# Mutational analysis of a minibinder against a Bacteroidota alcohol dehydrogenase

The target is an alcohol dehydrogenase from Bacteroidota, or possibly one domain of it.

Target sequence: MIPKNATALVFDSTSKTFESKAVALEKAEEGETVVAILYTTICTSDLHTYCGRRPLDSPTILGHEIVGKIVHLPTTNTKDYTNQELALGDWVTWCVYAYEADDPMAQKGYPQKSTSLYKYGHHPFHHQELNGGFATHCVLKKGTAIFKLDPRLSLKEIAPLNCTHATIAGGIRLAGSLANQTVLIYGAGMLGLSAAAMISTLGAKQVILCDLNRERLVLAKKFGADLILDSQLTTAEKKQILLESNLSLDVVIDTTGIPAVMEEGIELLSIGGISVWIGAVFNQPPTAINAEMVVRKLVTIKGLHNYIPEDLATAIQFLTRYHTRFPFEDLVSAEFQLKDLADAFETASAGEHYRVGITPTSH

The site is largely made of target loops, around Pro55, Leu212, Gln232, Ile258 and Asn283, with helices contributing Glu237, Ala260 and Glu263. The binder has 85 residues and faces this surface with three helices.

Starting binder sequence: SEAEFERRKTLRRLRWYAQVGAEQVAAALAAGDLPGPGYRAYYERQQRILAAALALIDRLERDPGLSARQINRRYLLFLRRNFGY

The predicted pose of the binder on its target:
């Protein structure tokens, strides 16, 4: 059943306000899928935009950590990205972007860097397009990778899949095999907890999580962290702890994007180590690398911006198999209705919740 | 002492980041060729934060009782408040 109108909360960065807009739904184009949004979570990137830490050049429907229920399918697209049959009423998530399969960047294996990329929760609202998560419905463009979900999973567990968990799955793909490896994760936010949990299921020898917040570090042990480190320790002190523990550091995953932290990670790597940089998505001072150290230690450094559809598939398989092992549902610790979105953003910006959830329809 | 050496090394490194960052932001604003709408406000906010970072580092340097760990902690908390890390 498709209503005549959807409701969207459109963010204007100049006034720092959300405005409720009615948007006609009868204008879905050929090849588009329409979903009724079941749940959205406020992601760190939404907060960066809200708080002015990220530029936004037009009014936008924010939100990209989403789960929806199919209310309209195109006549020719009856399967999800993994060849499962799609039907009305199915629970789905989708990659945070649409792309053209014949785009030269997609052909090189970088669909998330396509020249005509359409990004959910970021694309402008000036043609009344339903392209973000803080709305009652979303219209999925042709070229969106859609994934059918197990409706036995909770909405709170599912919503972070298509941003947080998919991003970490991408980072792990870049890191390579983690069997019998010692891994250091910088940052114990949502990305860090996702990384610890995923890596702990992949045969890692040791999973180490580093953060400034002690409460986050203690919680990380429930998400597969074997060792926790205080970020305030100097590099020399961290190096000594690794030596005393007889640990050779094989992999670093940075979720912070802080130059000093990324430099430390390179210094702590053992011979043949790899550092994956995820958090460095803002203008910042240069990261100073000792090139001789990189050469002599045979270090690899890889950057990840966004993810490919296969990474979301991996994240879904992980959550479906392991959701009872890790308390991901508990990380969504406040909920608001869509009409109260401004209060939800204020609550989320206070920094006391890993995630705040939004229900776009009445309970 | 070893502790004082680590303290001075830490302060020097943090000051370098803030100084270079401030120079980069000032250059971007002076060039006037910004990537798009909203970038002026974005860089102006960063300029204010980097100036505050330099002021913080000056205060930390004037307190000889602070260890390298305590300096790291205060700077990381400053970054979290202002950059959302």
């Amino acid at each position: 059943m498709i209503p005549k109108n959807a409701t969207a909360l459109v963010f204007d960065s100049t006034s720092k306000t959300f405005e409720s807009k009615a948007v006609a739904l009868e204008k879905a184009e050929e090849g588009e899928t329409v979903v009724a949004i079941l749940y959205t979570t406020i992601c760190t990137s939404d907060l960066h935009t809200y708080c002015g830490r990220r530029p936004l050049d037009s009014p936008t429907i924010l939100g990209h950590e989403i789960v929806g229920k199919i209310v309209h399918l195109p006549t020719t697209n009856t399967k999800d990205y993994t060849n499962q049959e799609l039907a009305l009423g199915d629970w789905v998530t989708w990659c945070v972007y649409a792309y053209e399969a014949d785009d030269p960047m997609a052909q090189k294996g970088y669909p998330q860097k396509s020249t005509s990329l359409y990004k959910y929760g970021h694309h402008p609202f000036h043609h009344q397009e339903l392209n973000g998560g803080f709305a009652t419905h979303c219209v999925l463009k042709k070229g969106t990778a859609i994934f059918k979900l197990d409706p036995r999973l909770s909405l709170k567990e599912i919503a972070p899949l298509n941003c947080t968990h998919a991003t970490i799955a991408g980072g792990i793909r870049l890191a390579g095999s983690l069997a019998n490896q010692t891994v250091l994760i910088y940052g114990a936010g949502m990305l860090g907890l996702s990384a610890a949990a995923m890596i702990s299921t992949l045969g890692a020898k040791q999973v180490i999580l580093c953060d400034l917040n002690r409460e986050r570090l203690v919680l990380a042990k429930k998400f597969g962290a074997d060792l926790i480190l205080d970020s305030q320790l100097t590099t020399a002190e961290k190096k000594q702890i690794l030596l005393e523990s007889n640990l050779s550091l094989d992999v670093v995953i940075d979720t912070t994007g802080i130059p000093a932290v990324m430099e430390e990670g390179i210094e702590l790597l053992s011979i043949g180590g790899i550092s994956v940089w995820i958090g460095a998505v803002f203008n910042q001072p240069p990261t100073a690398i000792n090139a001789e150290m990189v050469v002599r230690k045979l270090v690899t450094i890889k950057g990840l911006h966004n993810y490919i559809p296969e990474d979301l598939a991996t994240a879904i398989q992980f959550l479906t198999r392991y959701h009872t092992r890790f308390p991901f549902e508990d990380l969504v610790s406040a909920e608001f209705q869509l009409k109260d979105l401004a209060d939800a953003f204020e609550t989320a910006s206070a920094g006391e919740h890993y995630r705040v959830g939004i229900t776009p329809t009445s309970h | 002492s070893e502790a004082e050496f680590e303290r001075r090394k830490t302060l020097r490194r943090l000051r370098w980041y803030a100084q270079v960052g401030a120079e980069q932001v000032a250059a971007a604003l002076a060039a006037g060729d910004l990537p798009g709408p909203g970038y002026r406000a974005y860089y102006e906010r960063q300029q204010r934060i980097l100036a505050a970072a330099l002021a913080l580092i000056d205060r930390l340097e004037r307190d000889p009782g602070l260890s390298a760990r305590q300096i790291n902690r205060r700077y990381l908390l400053f970054l979290r408040r202002n950059f959302g890390y």

Nothing here has been assayed: all structures and effects on binding are model predictions. Each mutant is built from and compared with the reference, the best design up to that point. Mutations always refer to the binder.

## 1. Mutant Y42W/N72Y

Y42W with N72Y is predicted to bind far more weakly than the reference. In the starting binder, Tyr42 of helix 2 lies against the target's Arg53–Pro55 and hydrogen-bonds to the backbone of Asn283, while Asn72 of helix 3 bonds to the backbone of target Gln232. The mutant cannot be placed reliably. Either larger ring might crowd these loops.

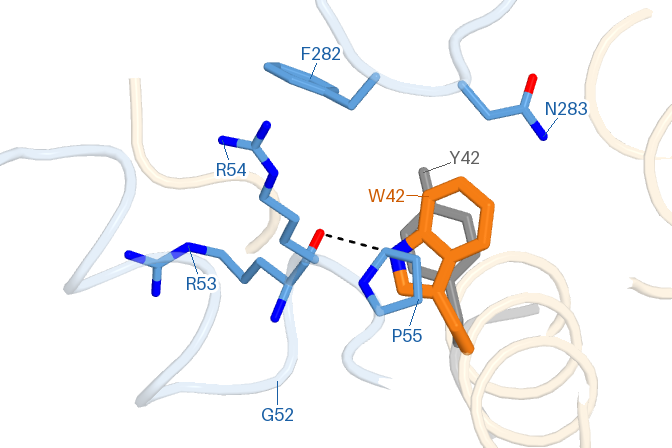
Y42W beside target Arg53, Pro55 and Asn283, with the old side chain gray, the new one orange and target residues blue. Here and below, any dashes link polar atoms that lie close in one sampled model; the text follows the consensus of the predictions, so the two can differ.

## 2. Mutant G38A/Y42A/N72R/L76F

Predicted binding by the G38A/Y42A/N72R/L76F mutant surpasses that of the reference. In helix 2, Gly38 only grazes target Pro55, whereas Ala38 rests against Pro55–Asp57 and forms a backbone hydrogen bond to Asp57. Ala42 retains only Pro55 of the tyrosine's partners.

In helix 3, Arg72 hydrogen-bonds along the target backbone from Ser231 to Leu233 and forms a salt bridge with Glu264, although it also approaches the positive Lys238. Phe76 keeps the leucine's contacts with target Leu212 and Ser231 and reaches the hydrophobic Val261. The gain cannot be assigned to one mutation, and all four pass into the new reference.

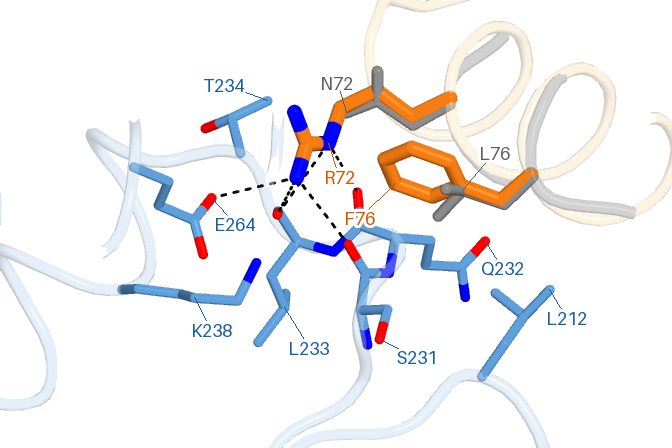
N72R and L76F with target Leu212, Ser231–Thr234, Lys238 and Glu264.

## 3. Mutant A38G/R72E

With A38G and R72E present, the binder's hold is expected to loosen sharply. No dependable pose emerges. Glycine removes the methyl group beside the target's Pro55 loop and favors a helix less than alanine does. Glutamate cannot donate arginine's hydrogen bonds to the target backbone, and may be repelled by Glu264.

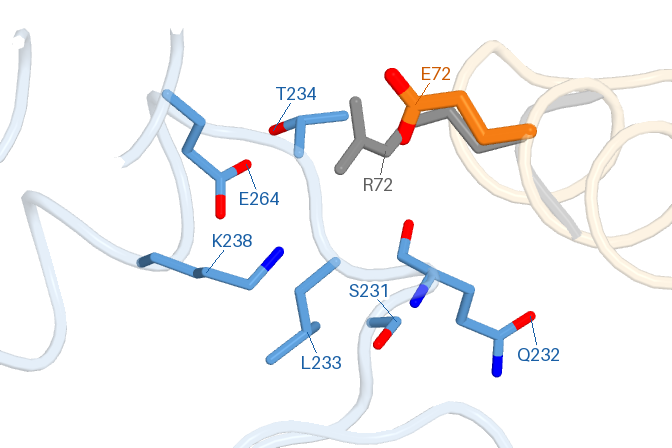
R72E, laid onto the reference pose, near target Ser231–Thr234, Lys238 and Glu264.

## 4. Mutant R69K/R73T/L79I/R80T

If R69K, R73T, L79I and R80T are introduced, the reference remains much the better predicted binder. All lie in helix 3, where Arg69 touches target Leu233 and pairs with Glu237, Arg73 meets Gln232, Leu79 meets Ile258, and Arg80 sits near the like-charged Arg216. The mutant's position is unresolved. Threonine and isoleucine branch close to the backbone, so together they may weaken the helix.

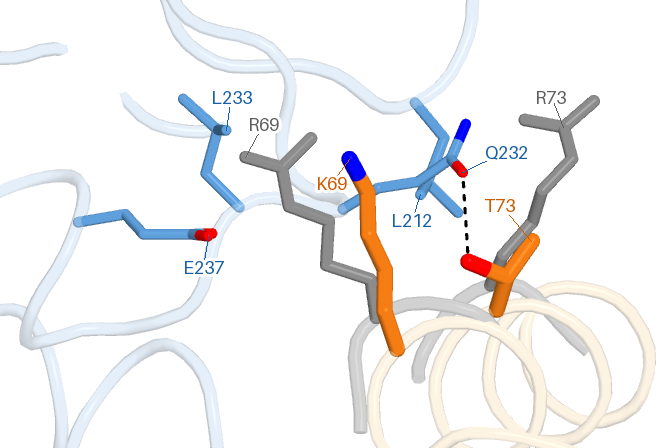
R69K and R73T with target Leu212, Gln232, Leu233 and Glu237.

## 5. Mutant R69W/Y85S

R69W with Y85S is classed, by prediction, as strongly affinity-reducing. Tryptophan cannot reproduce the salt bridge to target Glu237, and serine lacks the ring that the binder's terminal Tyr85 lays against target Thr256 and Ile258. Either loss could explain the absence of a credible pose.

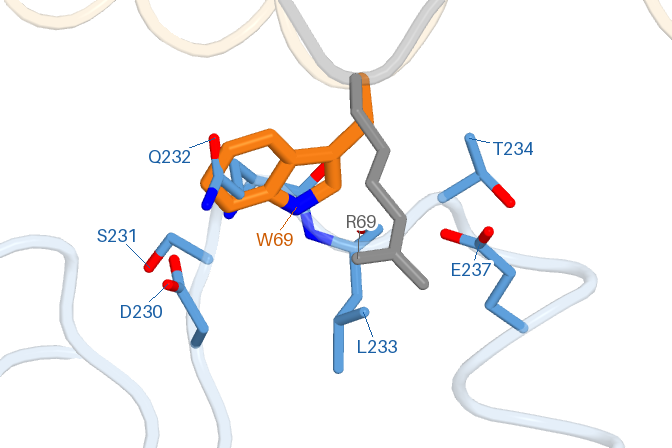
R69W, laid onto the reference pose, beside target Asp230–Thr234 and Glu237.

## 6. Mutant R13Y/V20N/G36A/Y43F

Against the reference, R13Y/V20N/G36A/Y43F is computed to be far weaker. In the reference's helix 1, Arg13 pairs with target Glu263 and Val20 touches Pro286. The binder's loop residue Gly36 brushes target Asp57, and Tyr43 in helix 2 meets Asn283. The mutant has no trustworthy placement. Polar asparagine may suit the nonpolar proline poorly, but the cause is not isolated.

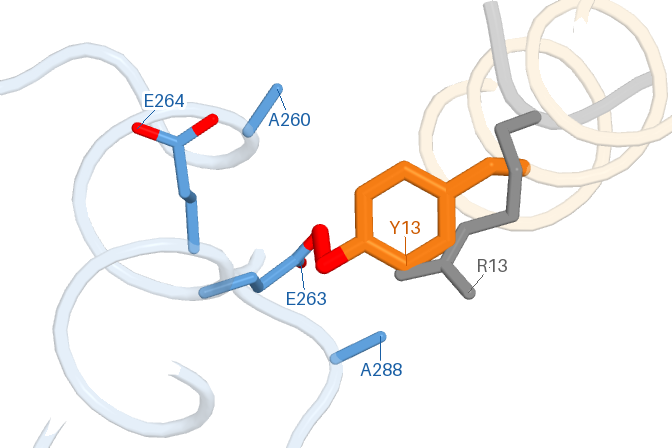
R13Y with target Ala260, Glu263, Glu264 and Ala288.

## 7. Mutant V20F

Modelled binding by the V20F mutant trails far behind that of the reference. Phe20 preserves the valine's contact with target Pro286 and adds Pro285, so the contacts do not explain the loss. One inference is that this helix 1 position has room only for a compact side chain.

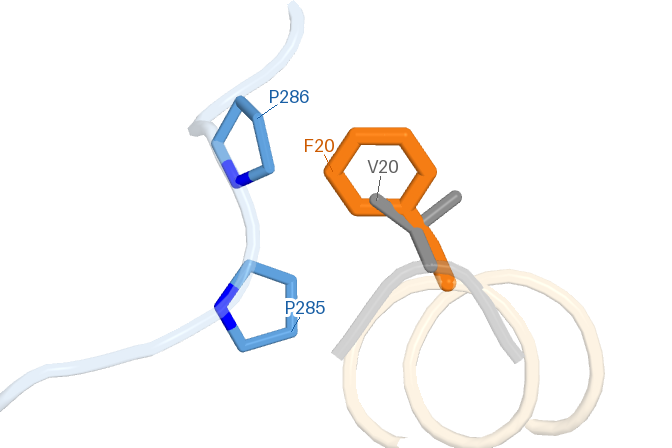
V20F beside target Pro285 and Pro286.

## 8. Mutant F83L

With F83L in place, the binder's grip is predicted to stay about the same. Phe83, late in helix 3, makes a backbone hydrogen bond to target Arg53, whereas Leu83 only skims Arg53 and His48. Neither the ring nor that bond appears essential. The reference keeps Phe83.

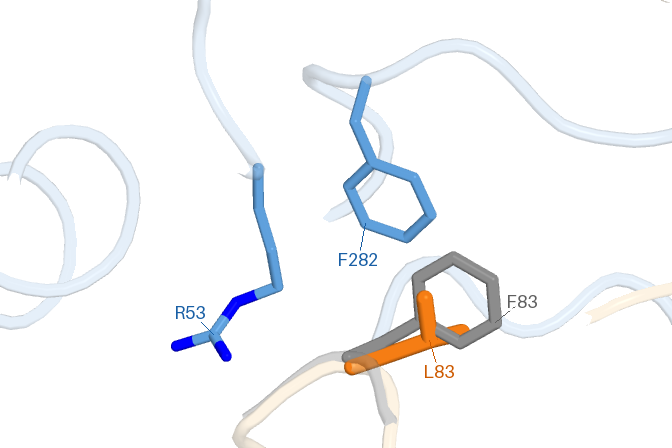
F83L with target Arg53 and Phe282.

## 9. Mutant Y43F/Q46N/R73M/Y85R

If Y43F, Q46N, R73M and Y85R are made, the reference is expected to be the better binder by a wide margin. Binder Tyr43 and Gln46 both engage target Asn283, the glutamine through a hydrogen bond that asparagine may be too short to keep. Methionine removes the charge of Arg73 beside target Gln232, and Arg85 brings a charge to a position facing hydrophobic Ile258. Without a reliable pose, these explanations remain conjecture.

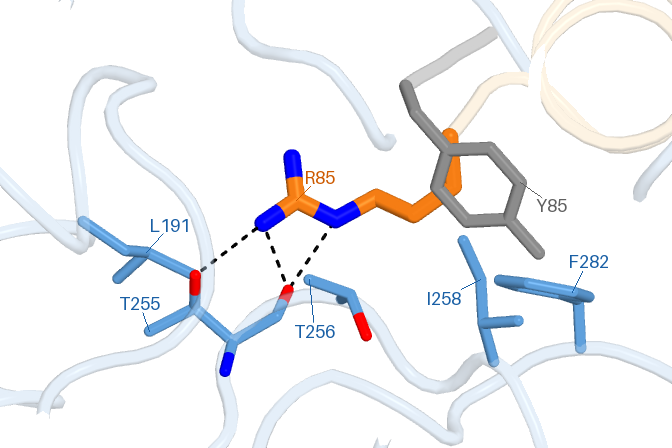
Y85R with target Leu191, Thr255, Thr256, Ile258 and Phe282.

## 10. Mutant L50H

L50H is predicted to be affinity-enhancing. Leu50 in helix 2 has no consistent partner on the target, but His50 settles against Pro285. Flat rings often stack well on proline, which plausibly accounts for the gain. His50 joins the reference.

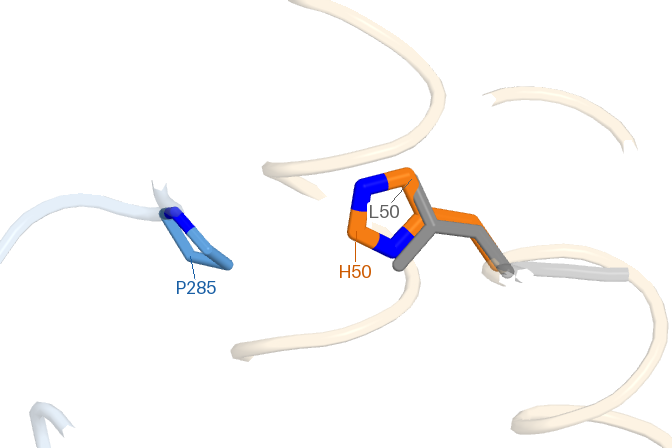
L50H beside target Pro285.

## 11. Mutant Y17F/R72E

Relative to the reference, Y17F with R72E is modelled as much weaker. Tyr17 in helix 1 nestles among target Pro259, Ala260 and Pro285 and hydrogen-bonds to Glu263, using a hydroxyl that phenylalanine lacks. No convincing pose is found. Because R72E also accompanies the loss in mutant 3, the hydroxyl's own importance is uncertain.

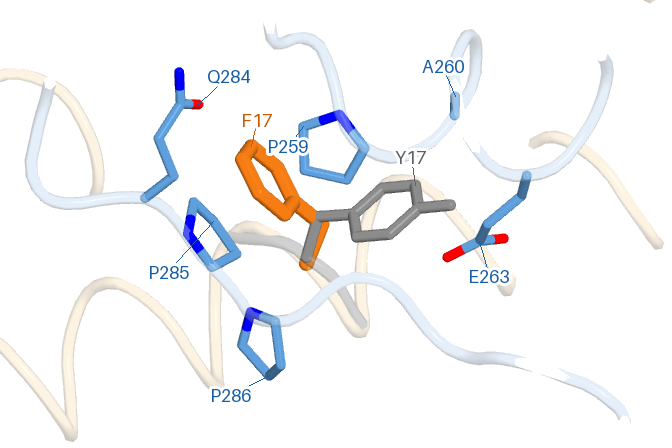
Y17F, laid onto the reference pose, among target Pro259, Ala260, Glu263 and Gln284–Pro286.

## 12. Mutant R72Q/R73P

Computed binding by the R72Q/R73P mutant falls far short of that of the reference. Gln72 loses the arginine's hydrogen bonds and salt bridge, and only brushes target Ser231. Pro73 keeps the contact with target Gln232 and adds Leu212. Elsewhere, binder Arg80 gains a salt bridge with target Asp211, while Phe76 leaves Ser231. Proline cannot donate a backbone hydrogen bond, so distortion of helix 3 is a plausible cause.

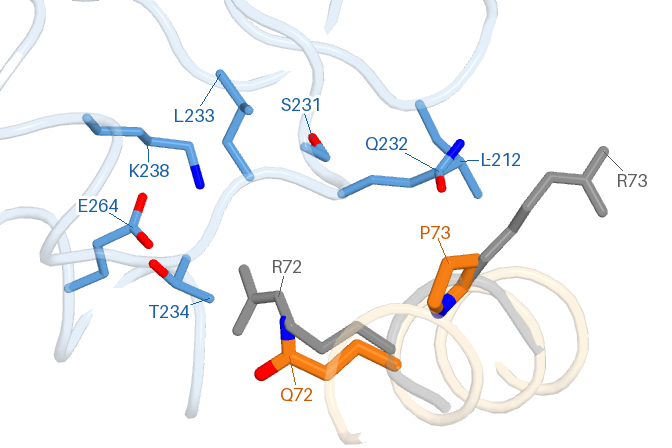
R72Q and R73P with target Leu212, Ser231–Thr234 and Glu264.

## 13. Mutant R13K/L14F

Provided R13K and L14F are present, the binder's hold is predicted to tighten. In helix 1, Lys13 gives up the salt bridge with target Glu263 and keeps only a glancing contact. Phe14 just reaches target Ala260, where the leucine has no steady partner, and binder Phe76 now rests against Ala260 too. Better hydrophobic enclosure of this alanine may outweigh the lost ion pair, though the mutations are not separated. Both enter the reference.

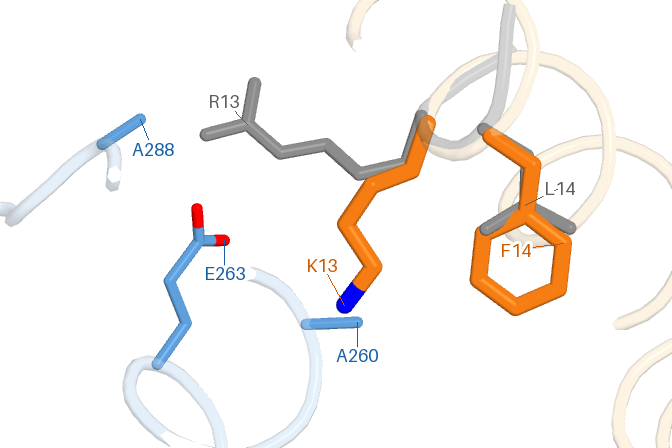
R13K and L14F with target Ala260, Glu263 and Ala288.

## 14. Mutant R72N

If R72N is introduced, the mutant is expected roughly to match the reference. Asn72 retains the contact and backbone hydrogen bond with target Gln232 but loses the arginine's wider network, including Glu264. It also avoids the like charge of Lys238, which may compensate. The result suggests that N72R alone does not explain the gain in mutant 2. Arg72 stays in the reference.

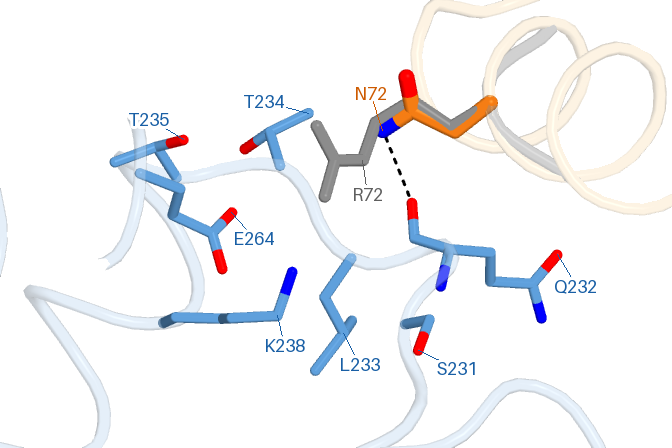
R72N with target Ser231–Thr235, Lys238 and Glu264.

## 15. Mutant Y43F/R69F

The prediction for Y43F with R69F is affinity-reducing. Phe43 still meets target Asn283. Phe69 lies against target Gln232 and Leu233, but the salt bridge to Glu237 is gone. That is the more visible loss, although a role for the missing Tyr43 hydroxyl cannot be excluded.

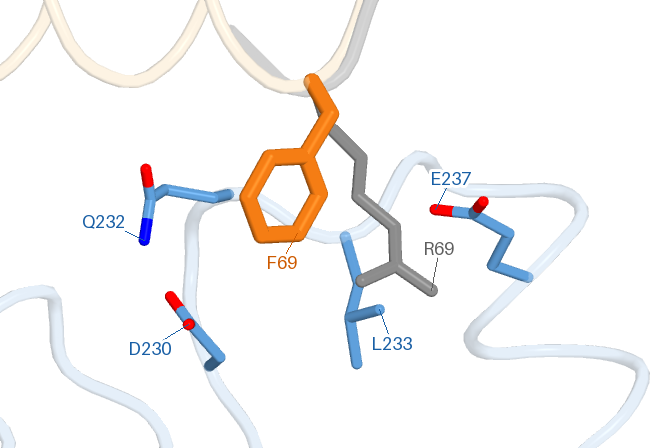
R69F with target Asp230, Gln232, Leu233 and Glu237.

## The resulting design and what the target favors

The best design is mutant 13, which carries R13K, L14F, G38A, Y42A, L50H, N72R and L76F. Its interface is modelled with confidence, and it is predicted to bind far better than the starting design.

Final binder sequence: SEAEFERRKTLRKFRWYAQVGAEQVAAALAAGDLPGPAYRAAYERQQRIHAAALALIDRLERDPGLSARQIRRRYFLFLRRNFGY

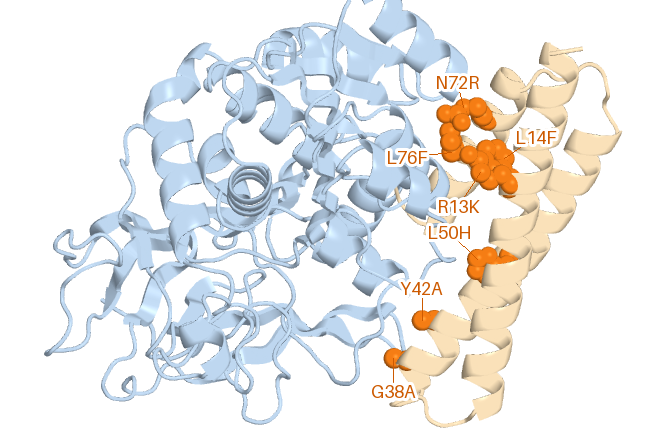
The final complex, with the target pale blue, the binder pale orange and side chains that differ from the start as orange spheres.

The predictions favor rings and compact nonpolar side chains on the target's prolines and neighboring hydrophobic residues. Binder Trp16, Tyr17, Val20 and His50 cover the region from target Pro259 to the Pro285–Ala288 loop, with the clearest evidence for valine over phenylalanine at 20 and histidine over leucine at 50. Phe76, Leu77, Leu79 and Tyr85 cover target Leu212 and Ile258–Val261. Alanines at binder positions 38 and 42 appear to suit target Pro55, though neither is tested alone.

Among polar contacts, the predictions favor keeping Tyr43 and Gln46 at target Asn283, Arg69 at Glu237, and Arg73 at Gln232. Binder position 72 accepts arginine or asparagine, both of which bond to the Gln232 backbone. Position 83 tolerates leucine, and the salt bridge from position 13 appears dispensable alongside Phe14.

The predictions argue against bulk at binder position 20 and, on evidence from combined mutations only, against glutamate at 72, proline within helix 3, and replacement of Arg69 or Tyr85.